Engineer: The target is a fungal SUI1 domain-containing protein: MDPLTSASIDPFAEADEDTGETKQAQNYIHIRIQQRNGRKTLTTVQGLPKKFDQKKILKVIKKQFACNGTIVADSEMGEVIQLQGDQRKVVQEFLINKKEGLGLDAKTIKVHGF

The starting minibinder is: PPENDTPEEKRIKRRFRIRIIIFRIELIISIILARRGKLSKEEKEEIYKRADRYVDVAEIFKDEELKKKKEELKRLAKEFEELIQ

Predicted starting complex, target first:
Amino acid sequence: MDPLTSASIDPFAEADEDTGETKQAQNYIHIRIQQRNGRKTLTTVQGLPKKFDQKKILKVIKKQFACNGTIVADSEMGEVIQLQGDQRKVVQEFLINKKEGLGLDAKTIKVHGF
Amino acid sequence: PPENDTPEEKRIKRRFRIRIIIFRIELIISIILARRGKLSKEEKEEIYKRADRYVDVAEIFKDEELKKKKEELKRLAKEFEELIQ
């Protein structure tokens, strides 16, 4: 099997190697970028622990990074924080910062679109 | 929520409990320094921003012990805010 060709059309390519080789099958926190109509960028944050207050997380993020945002409830994804602009880096830093952030393990966070 | 925290969640909360206790002591010292005229306005504003952040982050964890520490810190932060001018 040749993984190097444009045969990326093969759905069994090693794309799944990133899916959960981690020892913990815990839910990952996903930070994604999304464009609508090619003009506006949104950052979404999904999978934050339910024991954390999502509204307070959003409050801190909006205050610290001077961005607009909201929480959207999705039947499939649960609560998702949406932020205006590309806030991937600042959100990641706040989540992992042990002194003035949440102190989460960086291994539990996946940042997409880099 | 009555569910047990994961080991990782317990570690995160414990670390933050220690940090908020240490910062409360730092804020008490900062109040003393501010009253003695030993802090610039810029230094006072930065300390207040840090206090405000600790208050907000404490509320994220939905933990009763941290809620009590947050209220104590909030009172001290309000006292400090009056010294910024």

Analyst: All structures and effects on binding here are computed predictions, not measurements.

Engineer: What do the binder swaps E9→D, I12→T and E26→F do in helix 1?

Analyst: E9 grazes target P49 and K51, I12 rests on target L104, and E26 has no steady partner. The modelled interaction gets stronger, so this mutant becomes the reference, the design that further swaps build on and are compared with. D9 forms a salt bridge with target K51, T12 only brushes the target, and F26 makes no lasting contact. The bridge may explain the gain, but no swap is isolated.

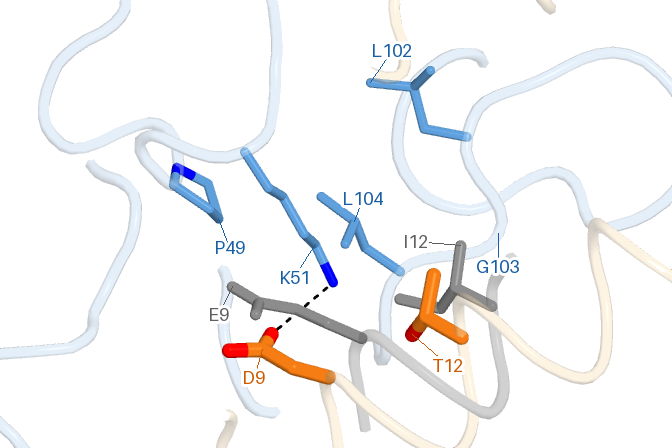
I12→T and E9→D near target P49, K51 and L104, with old side chains gray, new ones orange and target residues blue. Dashes in these pictures mark polar contacts in a single prediction; only those that persist from model to model count as bonds in the text.

Engineer: What about R19→K, D52→S and K62→L?

Analyst: R19 hydrogen-bonds to the target backbone at K98, K99 and G101. D52 pairs with target K63, while K62, in a loop, bonds to the backbone of target K50 and lies along K51 to D53. Predicted binding is far weaker. The pose shifts, K19 bonds only to K98, and the links to K63 and K50 vanish. Any of these losses could contribute.

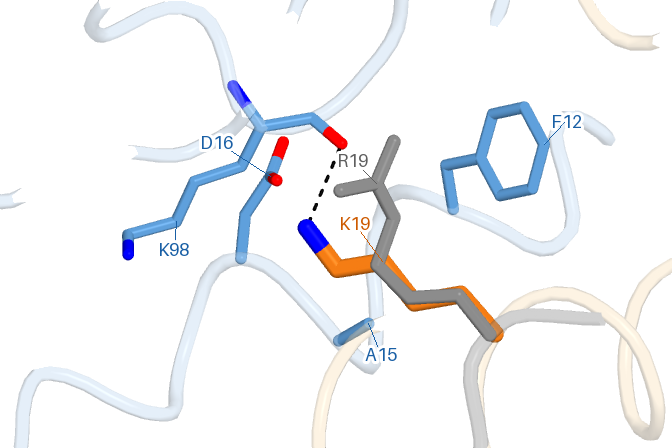
R19→K near target F12, D16 and K98, with the old binder overlaid on the new pose.

Engineer: And Y54→K with K62→W?

Analyst: Y54, in helix 2, skims target K99, and K62 bonds to target K50. The pair is predicted to weaken binding. K54 gains a hydrogen bond to the K99 backbone, while W62 keeps the loop's packing but loses the K50 bond, which may outweigh that gain.

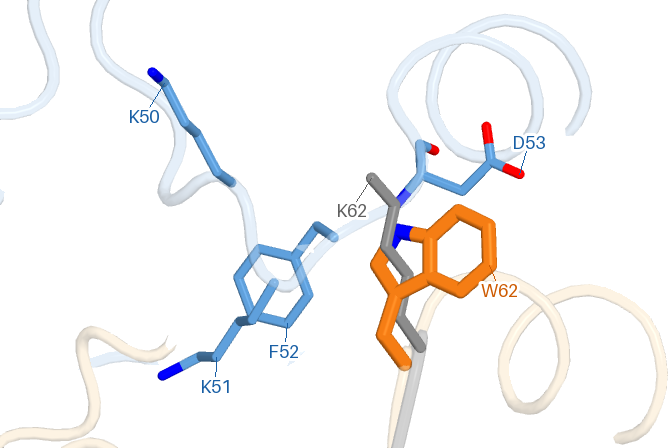
K62→W beside target K50, K51, F52 and D53.

Engineer: How do E8→D, R19→I and R50→K fare?

Analyst: E8 sits against the like-charged target D105, R19 holds the target loop around K98, and R50 pairs with target E100. The modelled interaction gets weaker. D8 leaves D105 and the new lysine keeps the E100 bridge, but isoleucine's side chain cannot donate hydrogen bonds, making position 19 the likeliest cause.

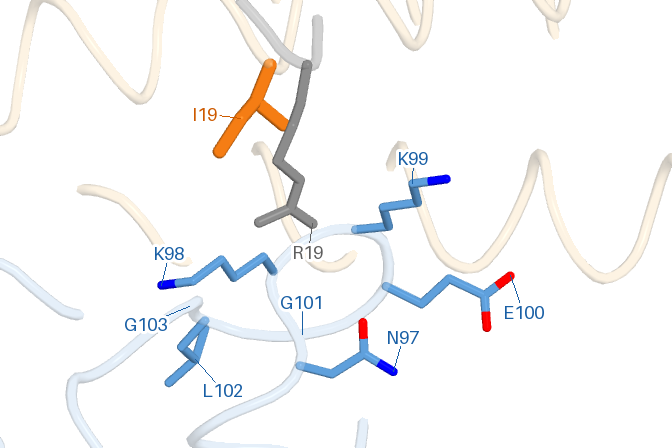
R19→I beside the target stretch from N97 to G103.

Engineer: What happens with R53→Q and I60→M in helix 2?

Analyst: R53 touches target Q64 and pairs with E100. I60 nestles among target F52, K56, I57, V60, F94 and L102. Binding is expected to weaken. The pose moves, Q53 loses both partners, and M60 no longer touches F52. Either the missing charge or a poorer fit in this largely hydrophobic patch could be responsible.

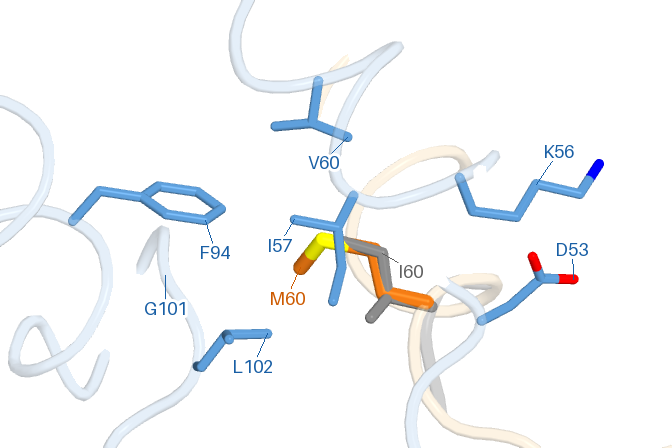
I60→M among target K56, I57, V60, F94 and L102.

Engineer: And V57→I with K62→F?

Analyst: V57 leans on target F94, and K62 bonds to target K50. This mutant weakens the modelled interaction. The larger isoleucine also reaches target E100 and G101, but F62 loses the K50 bond. A ring apparently reproduces lysine's packing without replacing its polar tip.

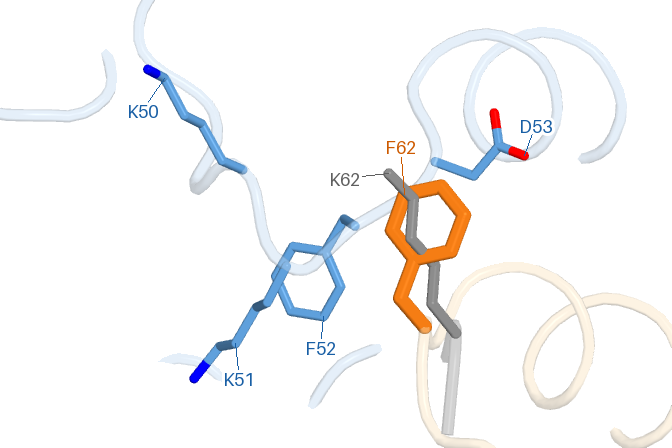
K62→F near target K50 to D53, with the old binder overlaid on the new pose.

Engineer: What does R19→K do alone?

Analyst: R19 bonds to the backbone of target K98, K99 and G101. Predicted binding gets weaker. In a shifted pose, K19 touches target F12 and retains only the K98 bond. Since the charge is unchanged, arginine's broad guanidinium group probably matters, as it can reach several backbone carbonyls at once.

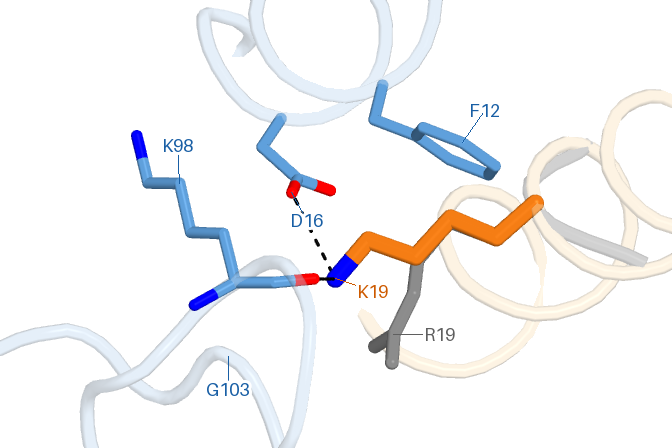
R19→K near target F12, D16, K98 and G103, with the old binder overlaid on the new pose.

Engineer: How about A58→S?

Analyst: A58, in helix 2, has no regular contact with the target. The modelled interaction is essentially unchanged, so the swap is not kept. Serine finds no partner either, which fits a position outside the interface.

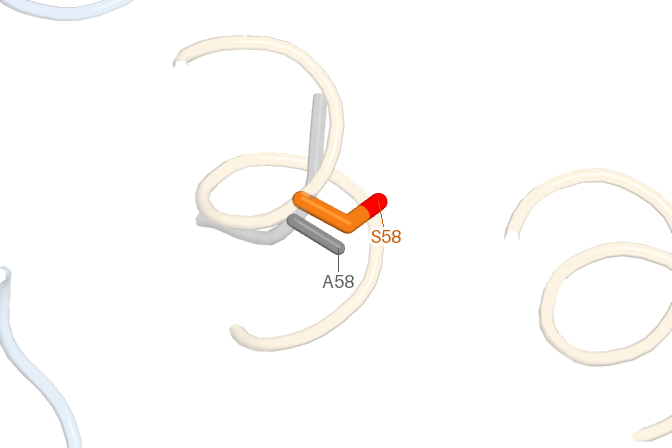
A58→S, with no target residue near enough to draw.

Engineer: What comes of R50→Q and E59→R?

Analyst: R50 forms a salt bridge with target E100, and E59 with target K56. Together the swaps are predicted to weaken binding. Both bridges disappear, and R59 puts positive charge near target K56 and K59, plausibly adding repulsion to the lost attraction.

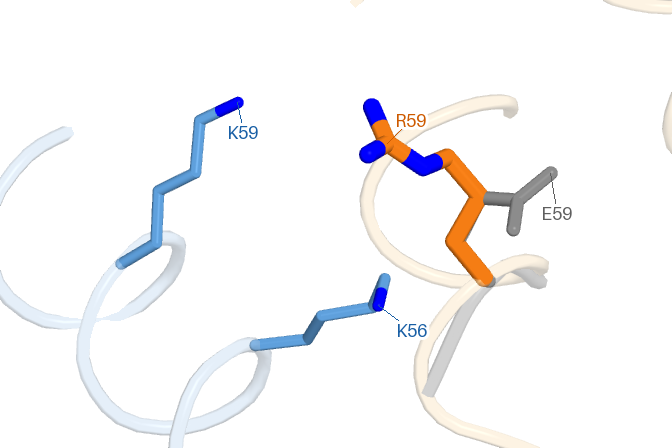
E59→R beside target K56 and K59.

Engineer: And R15→I with V57→Y?

Analyst: R15 lies near the like-charged target K98, and V57 touches target F94. The result is a weaker modelled interaction. I15 loses touch with the target, while Y57 packs widely and hydrogen-bonds to target Q64 and the E100 backbone. Binder I60 loses F94, so the ring may crowd its neighbor, though removing R15 could also matter.

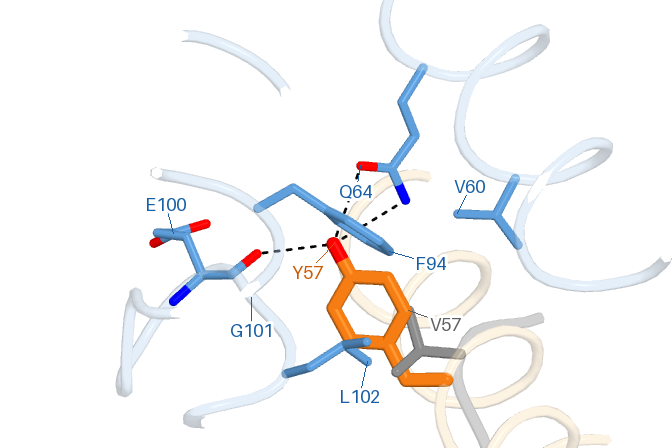
V57→Y among target V60, Q64, F94 and E100.

Engineer: What about V57→N and E59→W?

Analyst: V57 touches target F94, and E59 lies against target K56 in a salt bridge. This mutant is predicted to strengthen binding and becomes the reference. N57 hydrogen-bonds to the backbone of target E100, and W59 rests on K56 without the bridge. The pose shifts, bringing binder T12 and F16 onto target F52, so the benefit may partly come from reseating helix 1.

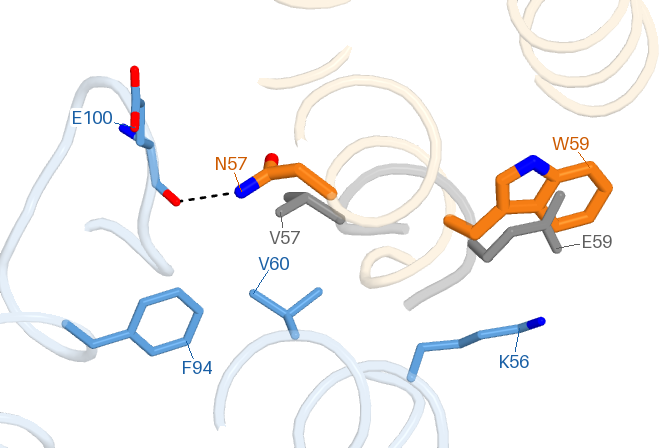
V57→N and E59→W near target K56, F94 and E100, with the old binder overlaid on the new pose.

Engineer: How does R19→K behave in this reference?

Analyst: R19 still bonds to target K98, K99 and G101, and now lies against E100. The modelled interaction gets much weaker. K19 reaches the K98 and G101 backbone but loses the K99 bond and the E100 packing, again suggesting that charge alone is insufficient.

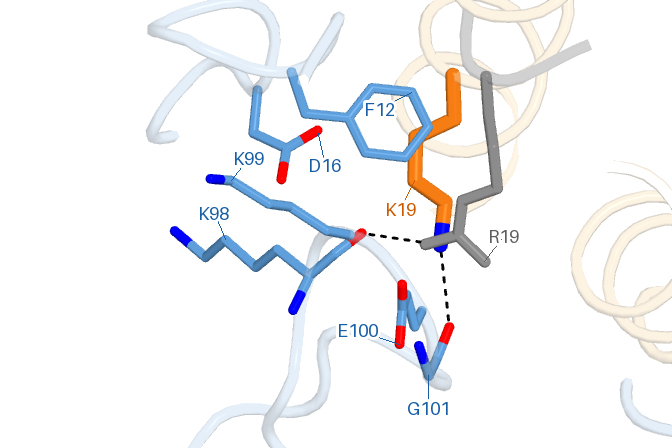
R19→K beside target K98, K99, E100 and G101.

Engineer: And E3→Y with K62→M?

Analyst: E3, in the opening loop, has no stable partner, while K62 runs along target K50 to D53. Predicted binding weakens sharply. The binder cannot be placed reliably, so its new contacts are unknown. Methionine lacks the amine that could bond to K50, which is one possible cause.

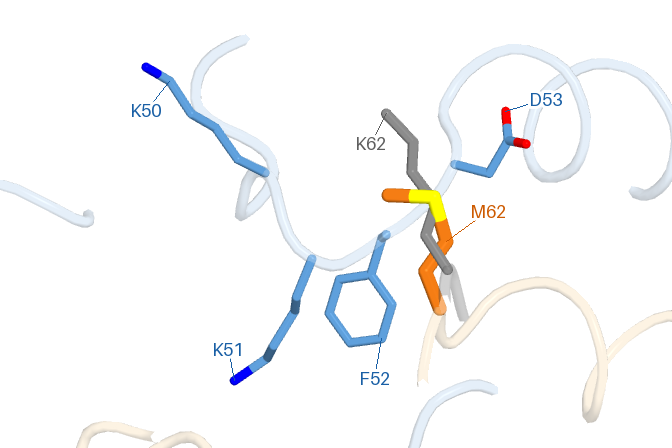
K62→M beside target K50, K51, F52 and D53.

Engineer: What if N57→V restores the valine?

Analyst: N57 bonds to the backbone of target E100. Reverting it weakens the modelled interaction. Valine regains target F94 but loses that bond, and binder T12 and F16 leave target F52. This isolates a benefit of asparagine in this design, probably through both its hydrogen bond and the pose it supports.

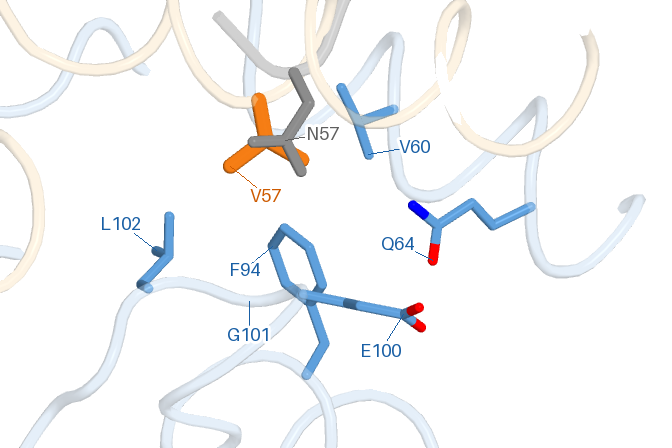
N57→V among target V60, Q64, F94 and E100.

Engineer: What do R19→K and W59→E do together?

Analyst: R19 holds the target loop from K98 to G101, and W59 covers target K56. Binding is predicted to be far weaker, with a placement too uncertain to read contacts from. R19→K alone is already very costly, so this says little about tryptophan.

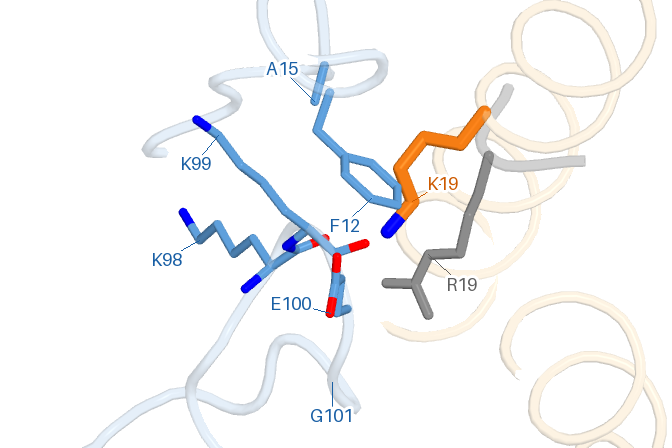
R19→K near target K98 to G101, with the mutant overlaid on the reference pose.

Engineer: And D63→N?

Analyst: D63 is a loop residue with no persistent target contact. The modelled interaction gets stronger, and this mutant becomes the reference. N63 has no steady partner either, so the contacts do not explain the gain.

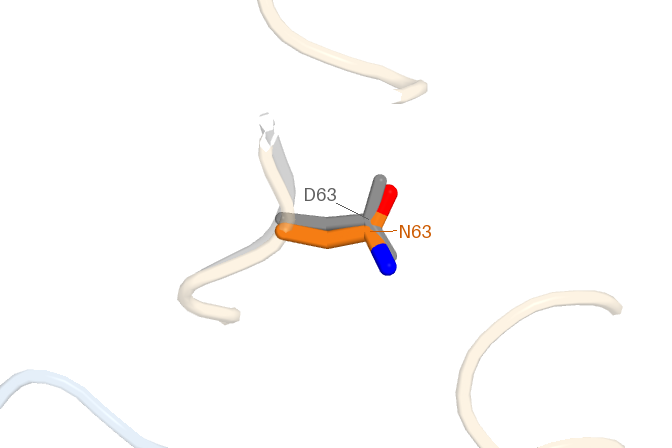
D63→N, with no target residue near enough to draw.

Engineer: How about the reversions D9→E, N57→V and W59→E?

Analyst: D9 pairs with target K51, N57 bonds to target E100, and W59 rests on target K56. The three greatly weaken predicted binding. E9 still touches K51 but without the salt bridge, V57 returns to target F94, and E59 pairs with K56. The pose shifts and binder F16 leaves target F52. Losing N57 probably contributes, though the other swaps' shares are unclear.

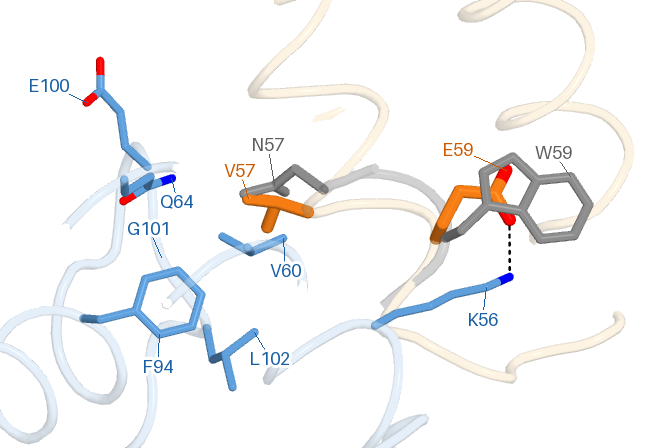
N57→V and W59→E near target K56, V60, F94 and E100.

Engineer: What happens with T12→D, R19→Y and K62→Y?

Analyst: T12 hydrogen-bonds to target K51 and touches F52, while R19 and K62 hold the backbones of separate target loops. The modelled interaction becomes much weaker, and no dependable pose emerges. Disturbing both loop attachments is a plausible reason, but the swaps cannot be separated.

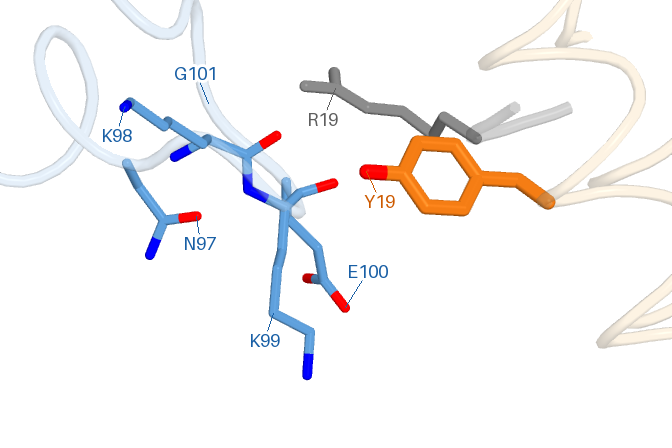
R19→Y near target N97 to G101, with the mutant overlaid on the reference pose.

Engineer: Which design is best overall?

Analyst: The reference carrying E9→D, I12→T, E26→F, V57→N, E59→W and D63→N, which is predicted to bind far more strongly than the start: PPENDTPEDKRTKRRFRIRIIIFRIFLIISIILARRGKLSKEEKEEIYKRADRYVDNAWIFKNEELKKKKEELKRLAKEFEELIQ

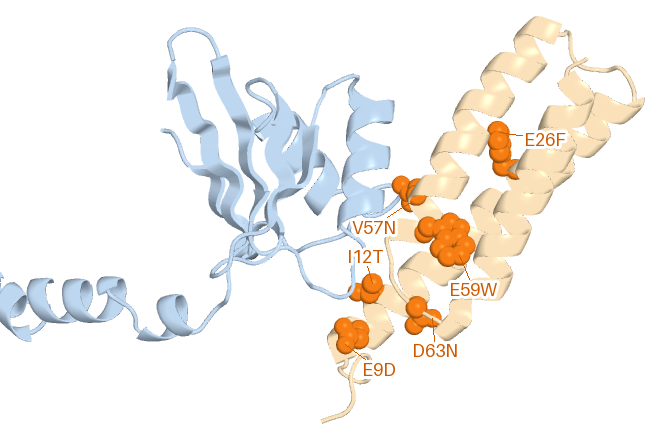
The final complex, with the target pale blue, the binder pale orange and side chains that differ from the start as orange spheres.

Engineer: What does this target want from a binder?

Analyst: The predictions favor side chains that hydrogen-bond to its loop backbones: arginine at binder position 19, asparagine at 57 and lysine at 62. Single swaps support the first two, while K62 only changes alongside other residues. The hydrophobic contact comes from binder I60 on target F52, I57 and V60, with binder T12, F16 and F61 also around F52.

Complementary charges surround these contacts. Binder E8 and D9 meet target K51, binder D52 and D56 meet target K63, and binder R53 meets target E100. The favored design also has W59 on target K56, whose own contribution is unresolved, and N63, which helps without an evident contact.

The predictions argue against replacing R19, even with lysine, or returning to valine at 57. Less certainly, since these swaps come in combinations, they disfavor larger hydrophobic or aromatic residues at 57, hydrophobic or aromatic ones at 62, methionine at 60 and positive charge at 59.